A nanobody against an antirestriction protein

A tryptophan, with its broad, flat indole ring, sits on a helix at the site we are going to look at. It belongs to our target, an antirestriction protein from Gammaproteobacteria, and our binder is a nanobody of 116 residues. Every structure and binding effect here is computed, and none is an experimental measurement.

The target sequence: MKTVKLHLRGRTFHQLYREWERERLLVSYKDVSVWEVERYGVKNVALFHRYFKSKMFLNRFMRGEALVYAWLSKLSPDYQGAYWDFYSLSNGSFYMAPRLDHSLHLTVGGNWFDADLSADAAGIVATLYSLCQLTSEMEGTDVGDVLIERYHSLRDFVRHHPEADLIYAAID

The starting nanobody: EVQLQASGGGLVQAGGSLRLSCAASRSISSALTMGWYRQAPGKQRELVASIMIGDLPFYPDSVKGRFAISRDNAENTVYLQMNSLKPEDTAVYYCNTFITPRRFFWGQGTQVTVSS

Computed backbone of the complex, before any changes:
Amino acid sequence: MKTVKLHLRGRTFHQLYREWERERLLVSYKDVSVWEVERYGVKNVALFHRYFKSKMFLNRFMRGEALVYAWLSKLSPDYQGAYWDFYSLSNGSFYMAPRLDHSLHLTVGGNWFDADLSADAAGIVATLYSLCQLTSEMEGTDVGDVLIERYHSLRDFVRHHPEADLIYAAID
Amino acid sequence: EVQLQASGGGLVQAGGSLRLSCAASRSISSALTMGWYRQAPGKQRELVASIMIGDLPFYPDSVKGRFAISRDNAENTVYLQMNSLKPEDTAVYYCNTFITPRRFFWGQGTQVTVSS
Repeated sequence: MKTVKLHLRGRTFHQLYREWERERLLVSYKDVSVWEVERYGVKNVALFHRYFKSKMFLNRFMRGEALVYAWLSKLSPDYQGAYWDFYSLSNGSFYMAPRLDHSLHLTVGGNWFDADLSADAAGIVATLYSLCQLTSEMEGTDVGDVLIERYHSLRDFVRHHPEADLIYAAID
Repeated sequence: EVQLQASGGGLVQAGGSLRLSCAASRSISSALTMGWYRQAPGKQRELVASIMIGDLPFYPDSVKGRFAISRDNAENTVYLQMNSLKPEDTAVYYCNTFITPRRFFWGQGTQVTVSS
């Protein structure tokens, strides 16, 4: 087995993303690591994130990202912005989460949910809300079918999360 | 359960205006997002307006500046004001409400036809 050296100069965004995917073949996708983006030292982090988001939200990546931010702001009014991390899951789904060192308070009037969640769990909730809304917008299309699968795969991943009961309550 | 009834469709000349209404069977104050969608024959259903609780409407470029979404919680109704209508706006228009991933509901459609 050869160690792959990442040469960032002269590399296209697509080449960097494929090298990132190859490197992760030896790492579980269930557990999230922000260091993998930082490890590759990409010259254009924004372009790398856009490409990654297009693999996850397909041709609706701008709206999908905007929905995640809007839902977190709506569900947690005291959220005031953050850098965001993107997580690929081994079952083919993904989620986004704000990089915060404190919990967020979430309230959902529709199901009476009212609790604090870690930033990671809050991100999962916002991603689930956004996927569900986006799939209803894309109903009847091939893209919508893939996004429905990703919604359900993310829900399946939640059963392994330490805050699973709270996440499930927030989306019920 | 929330049941939605969309109405106000009809035939209108290009450049004209039309106002669609979407009445809810119970209070919409608990809804986090209300939306209007349209589908022309042979095309994908597409979003034309959404409004999250707290006055954050969103419009795609195709209707921005011409359409306006609003809601009246006292009458449990969501409106779509459509101005400067074009033949390309001809479609069946649907409303929905999104409360949680487990609690969302669609209304029946209303036909809008814009003659050239």

Numbering runs sequentially along each chain, without an antibody scheme. That tryptophan is Trp71, and the binder meets it with Leu32 from CDR1, Met52 from CDR2 and Phe98 from CDR3. CDR3 also reaches the target's Tyr129, Cys132 and terminal Asp172, while framework Arg45 forms a salt bridge with the target's Glu139. Each mutant is made from, and compared with, the best design so far, which we call the baseline.

Against the baseline, the mutant with S50T and I53R loses heavily on predicted affinity. In CDR2, Ser50 only grazes the target's Arg63, and Ile53 rests against its Lys74. The mutant cannot be placed reliably, so we can only infer that an arginine beside that lysine brings unwelcome positive charge.

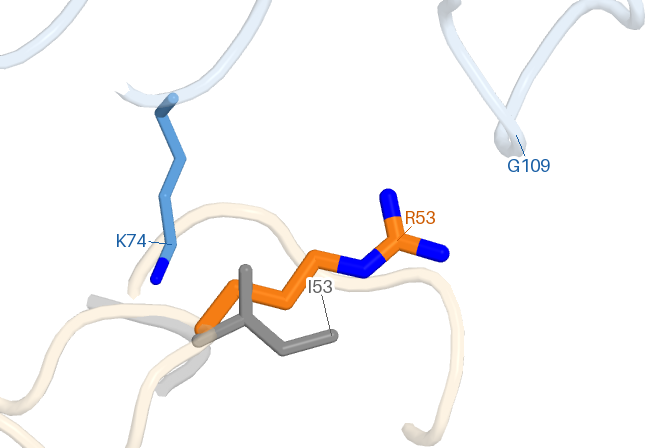
I53R overlaid on the baseline pose, with the old side chain gray, the new one orange, and target residues Lys74 and Gly109 blue. Only one of the repeated predictions is pictured each time, with dashes for its possible hydrogen bonds; the text goes by what most predictions agree on, which may be fewer bonds.

With I53W and P101Q, the binder is predicted to grip the target far worse. Pro101 in CDR3 normally nestles among the target's Tyr129, Cys132, Tyr151 and Ile171. A flexible, polar glutamine may suit that largely nonpolar pocket poorly, but we have no dependable structure, and the bulky tryptophan could share the blame.

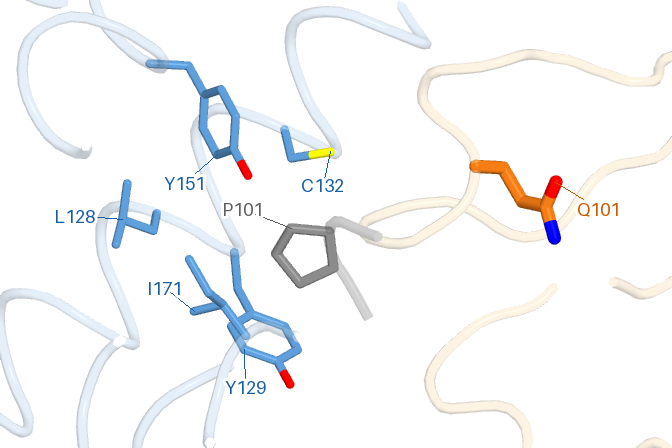
P101Q overlaid on the baseline pose, among target residues Tyr129, Cys132, Tyr151 and Ile171.

Once T100S and R102Y are introduced, the modelled interaction weakens sharply. In CDR3, Thr100 touches the target's Tyr129 and hydrogen-bonds to the backbone of its Asp172, with which Arg102 makes a salt bridge. The new contacts are uncertain, but serine lacks threonine's methyl group and tyrosine lacks arginine's charge, and either loss could matter.

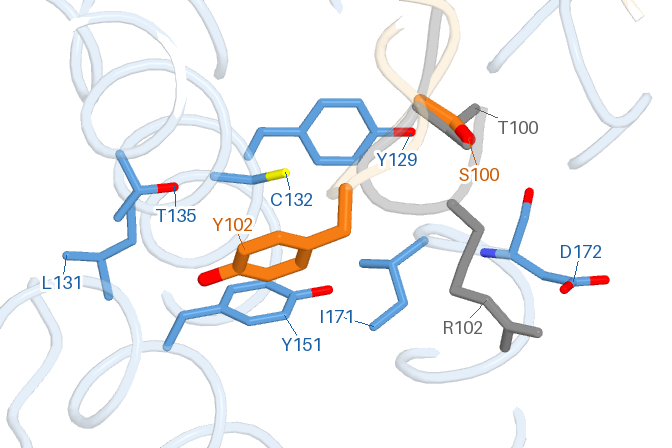
T100S and R102Y overlaid on the baseline pose, near target residues Tyr129, Ile171 and Asp172.

F98A with P101M seems to diminish predicted affinity greatly. The binder's Phe98 spans the target's Trp71, Tyr129, Cys132 and Gln133, a surface alanine is too small to cover, and methionine gives up the proline ring that probably stiffens CDR3. No convincing arrangement emerges, and the starting design remains our baseline.

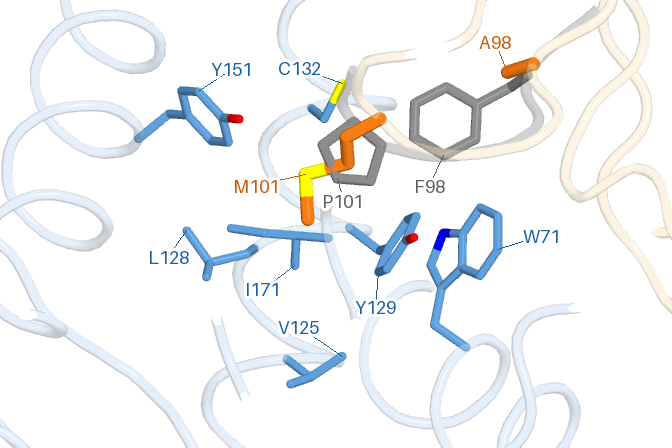
F98A and P101M, with target residues Trp71, Tyr129, Cys132 and Tyr151.

L32F, within CDR1, favors binding in the prediction. Leucine touches only the target's Trp71, whereas phenylalanine also reaches its Lys74 and Leu75. The larger, flat ring plausibly fills the space beside the indole more completely. Elsewhere, the binder's Asp55 gains a salt bridge to that lysine, and framework Gln44 meets the target's Gly140. We carry L32F forward.

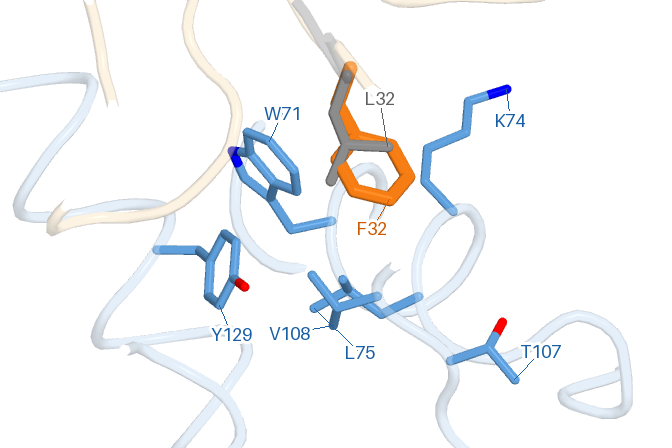
L32F, with target residues Trp71, Lys74, Leu75 and Tyr129.

If we introduce T33E, what we see is much looser predicted binding. Thr33 in CDR1 lies against the target's Gln133, which the glutamate hardly reaches. A carboxylate is costly to strip of water, and here it apparently finds no partner to repay that cost.

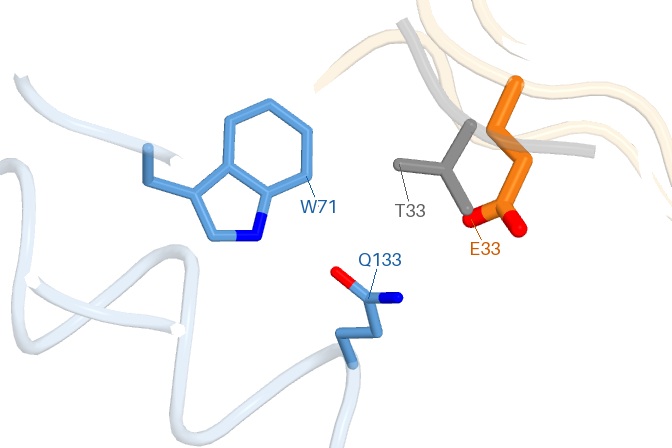
T33E, with target residues Trp71 and Gln133.

Against the baseline, the mutant with P101F and R103V loses badly on computed affinity. Phenylalanine may be too large for the proline's pocket, and valine replaces a CDR3 arginine that hydrogen-bonds to the backbone of the target's Asp172. The mutant has no trustworthy placement, and we cannot separate the two effects.

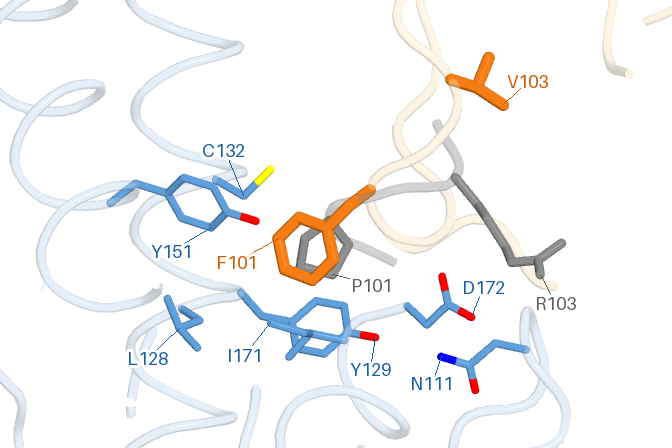
P101F and R103V, with target residues Tyr129, Tyr151, Ile171 and Asp172.

With F58S, the binder is expected to grip the target worse. Phe58 in CDR2 leans on the target's Arg63, and serine barely keeps in touch. An aromatic face is a good partner for arginine's flat, charged end, so the missing ring probably explains the decline. We keep the phenylalanine.

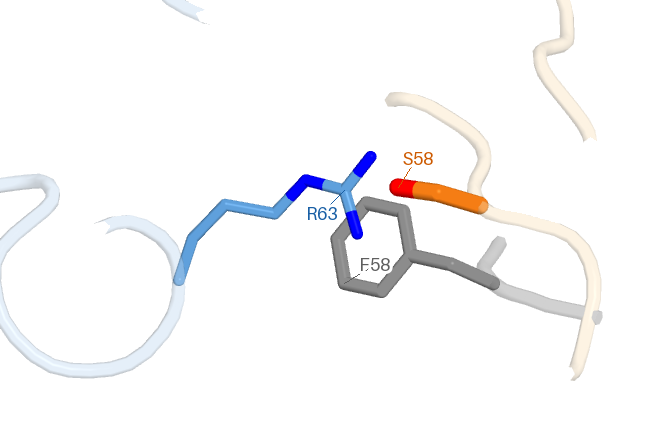
F58S, beside target residue Arg63.

Once T33L and I53V are introduced, the modelled interaction strengthens. Leu33 contacts the target's Gln133 as threonine does, and Val53 keeps the baseline's backbone hydrogen bond to the target's Lys74. Nearby, the binder's Phe32 picks up the target's Val108, and the binder's Thr100 shifts its packing from Tyr129 to Asp172 on the target. Leucine's extra nonpolar surface may help, though the contacts offer no clear explanation. Both substitutions join the baseline.

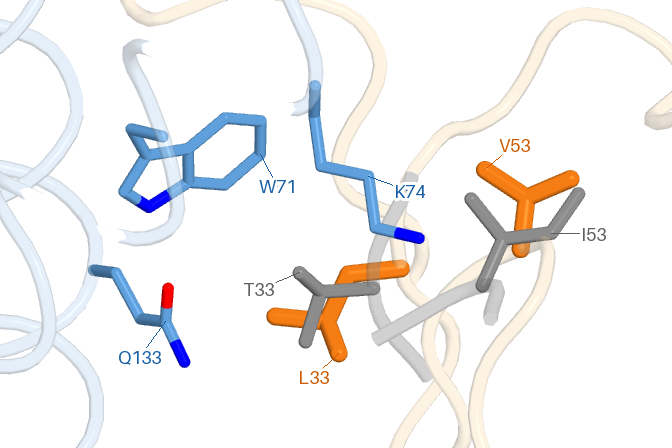
T33L and I53V, with target residues Trp71, Lys74 and Gln133.

I99L seems to leave predicted affinity about where it is. Either isomer at this CDR3 position rests on Gly110 in a target loop, which suggests that the branching matters little. The binder's Arg103 gains a hydrogen bond to the backbone of the target's Asp172, without evident benefit. The baseline keeps Ile99.

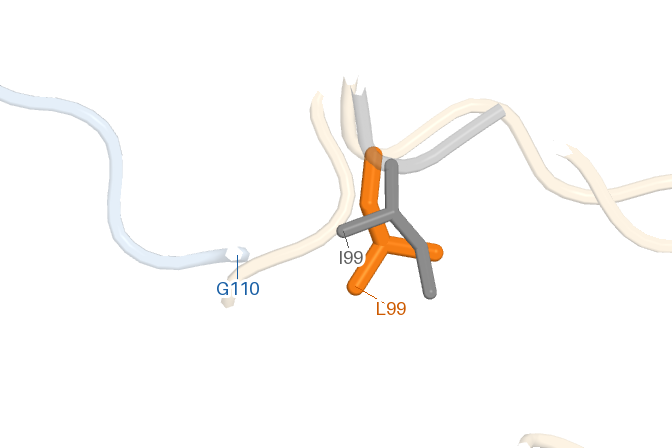
I99L, beside target residue Gly110.

F32S in CDR1, together with G54S in CDR2, strongly disfavors binding in the model. Phe32 reaches the target's Trp71, Lys74, Leu75, Val108 and Tyr129, and Gly54 just brushes that lysine, but neither serine holds a lasting contact. The binder's Val53 and Asp55 also lose their bonds to the lysine. Removing the ring is the likelier cause, although this pair does not isolate it.

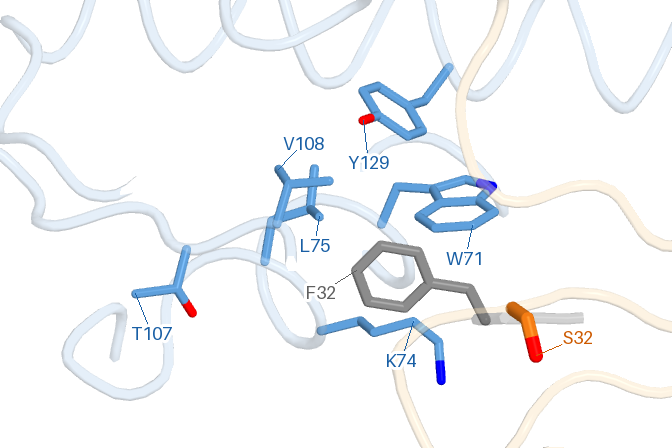
F32S, with target residues Trp71, Lys74, Leu75, Val108 and Tyr129.

If we introduce M52T and G54F, we see tighter predicted binding. Met52 touches the target's Trp71 and Lys74. The smaller threonine keeps only the tryptophan, while the new Phe54 lies against both, so one substitution may make room for the other.

The interface also adjusts beyond these two. The binder's Phe32 trades the target's Leu75 and Val108 for its Cys132, the binder's Val53 loses its backbone hydrogen bond, and framework Tyr37 and Leu47 gain contacts with the target's Glu139 and Ser136, respectively. We carry both substitutions forward.

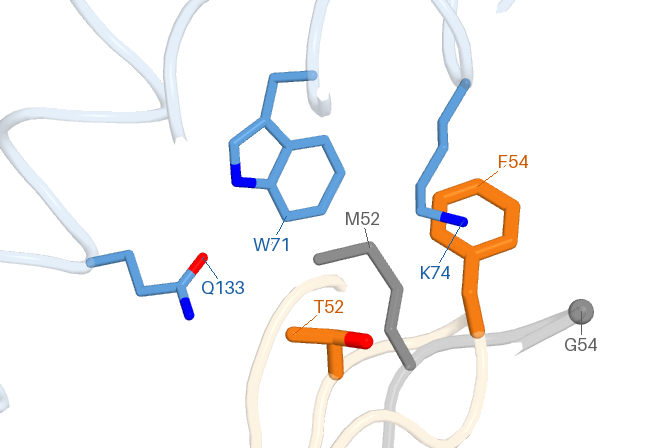
M52T and G54F, with target residues Trp71, Lys74 and Gln133.

Against this baseline, the mutant with T100W and R103H loses by a wide margin on predicted affinity. Thr100 now fits against the target's Asn111 and hydrogen-bonds to the backbone of its Ile171 and Asp172, while the binder's Arg103 touches that aspartate. The mutant's position is unresolved, but tryptophan probably crowds a spot suited to a small hydroxyl side chain, and histidine gives up most of the positive charge.

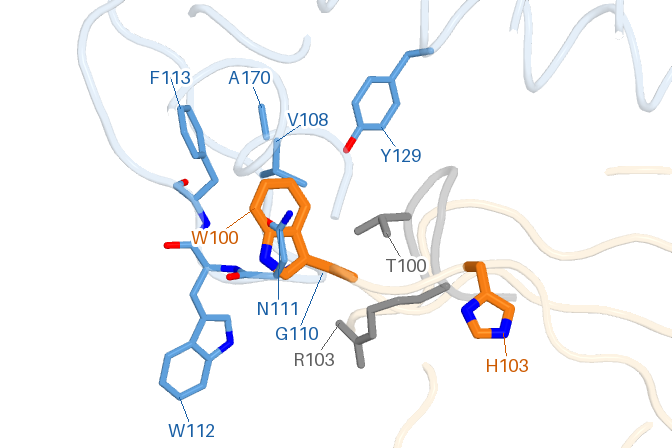
T100W and R103H overlaid on the baseline pose, near target residues Gly110, Asn111 and Tyr129.

With T52N and L56F, the binder is predicted to hold the target far less well. The more polar Asn52 leaves the target's Trp71 and only skims its Gln133, while neither side chain at binder position 56 makes a stable contact. The binder's Phe58 and Leu47 also let go of the target's Arg63 and Ser136. New contacts from its Val53 and Phe54 apparently do not compensate.

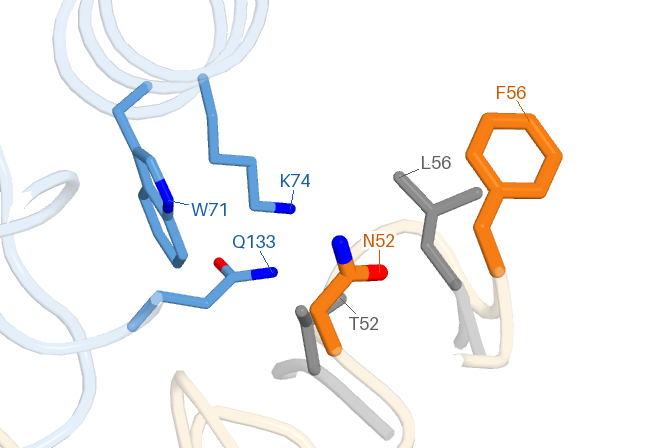
T52N and L56F, with target residues Trp71, Lys74 and Gln133.

Once F32L and F54Y are introduced, the computed interaction weakens greatly. Both alter rings that lie on the target's Trp71, and no reliable complex results. Leucine reverses the earlier gain at position 32, and tyrosine adds a hydroxyl that may be awkward to accommodate, though we never see its effect alone.

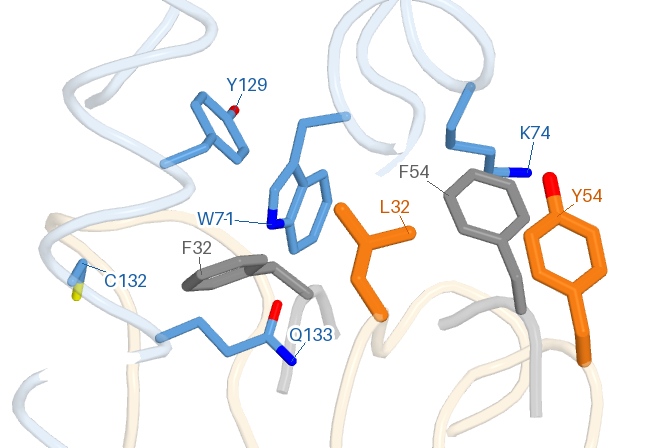
F32L and F54Y, with target residues Trp71, Lys74, Tyr129 and Cys132.

L33E with R103K seems to diminish modelled affinity severely. Leu33 sits on the target's Gln133 and Arg103 on its Asp172, but we cannot say where their replacements settle. Lysine preserves the charge, whereas glutamate at position 33 has already fared badly by itself, making it the stronger suspect.

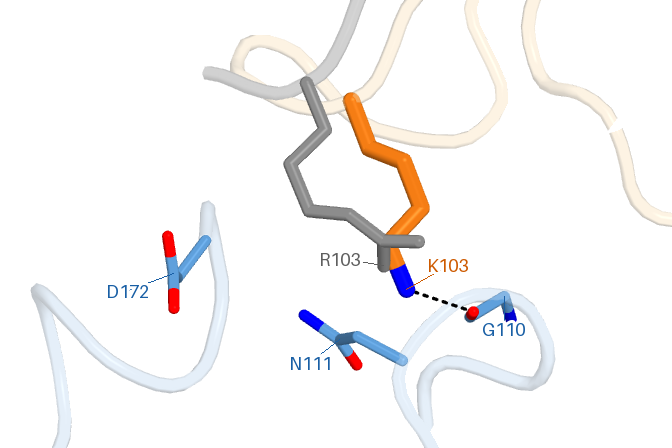
R103K, with target residues Gly110, Asn111 and Asp172.

T52Y in CDR2, along with P101Y in CDR3, strongly disfavors predicted binding. Large tyrosines replace a threonine beside the target's Trp71 and the proline in the pocket by its Tyr129 and Tyr151. Crowding at either place is plausible, but there is no well-defined structure to confirm it.

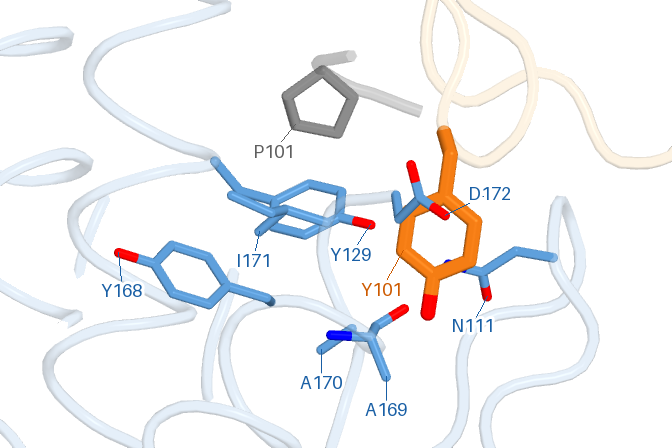
P101Y overlaid on the baseline pose, near target residues Tyr129, Ile171 and Asp172.

If we introduce F32L and F58H, the prediction is much looser binding. Leu32 keeps the same target partners as phenylalanine, Trp71, Tyr129 and Cys132, so those contacts alone do not explain the drop. His58 stays on the target's Glu137 but loses its Arg63, and framework Leu47 slips off the target's Ser136. Earlier single substitutions favor phenylalanine at both positions, so both changes may contribute.

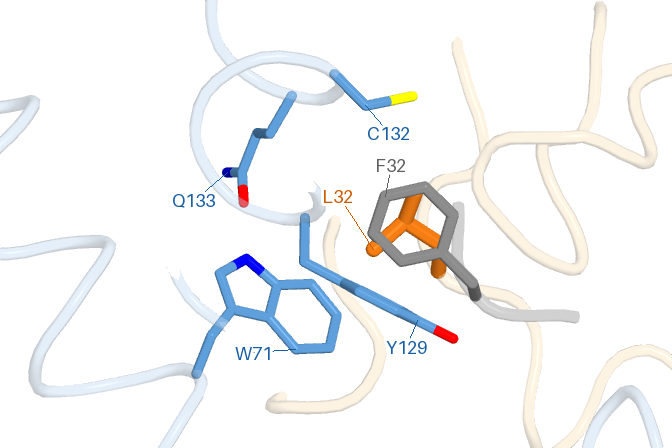
F32L, with target residues Trp71, Tyr129, Cys132 and Gln133.

The best design overall therefore carries L32F, T33L, M52T, I53V and G54F. It is predicted to bind far better than the starting nanobody, and its interface is modelled with confidence.

The final sequence: EVQLQASGGGLVQAGGSLRLSCAASRSISSAFLMGWYRQAPGKQRELVASITVFDLPFYPDSVKGRFAISRDNAENTVYLQMNSLKPEDTAVYYCNTFITPRRFFWGQGTQVTVSS

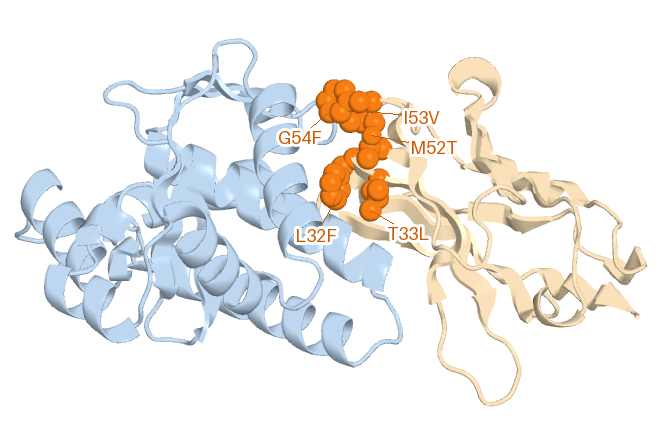
The whole final complex, with the target pale blue, the binder pale orange and the side chains that differ from the start as orange spheres.

So what does this target want from a binder? Around its Trp71, the predictions favor aromatic and nonpolar surface. The clearest case is the binder's Phe32, while Phe54 with a compact Thr52, and Leu33 with Val53, are supported as pairs. They also favor keeping the binder's Phe58 against the target's Arg63.

In CDR3, the predictions favor retaining Phe98 by the target's Cys132, Pro101 in its nonpolar pocket, and the small, hydrogen-bonding Thr100 with Arg102 and Arg103 by the target's acidic end. That evidence comes entirely from double mutants, so the individual contributions remain uncertain. Binder position 99 accepts either isoleucine or leucine. What the predictions suggest avoiding is glutamate at position 33, smaller or more polar side chains at 32 and 58, and bulky replacements at 100 and 101.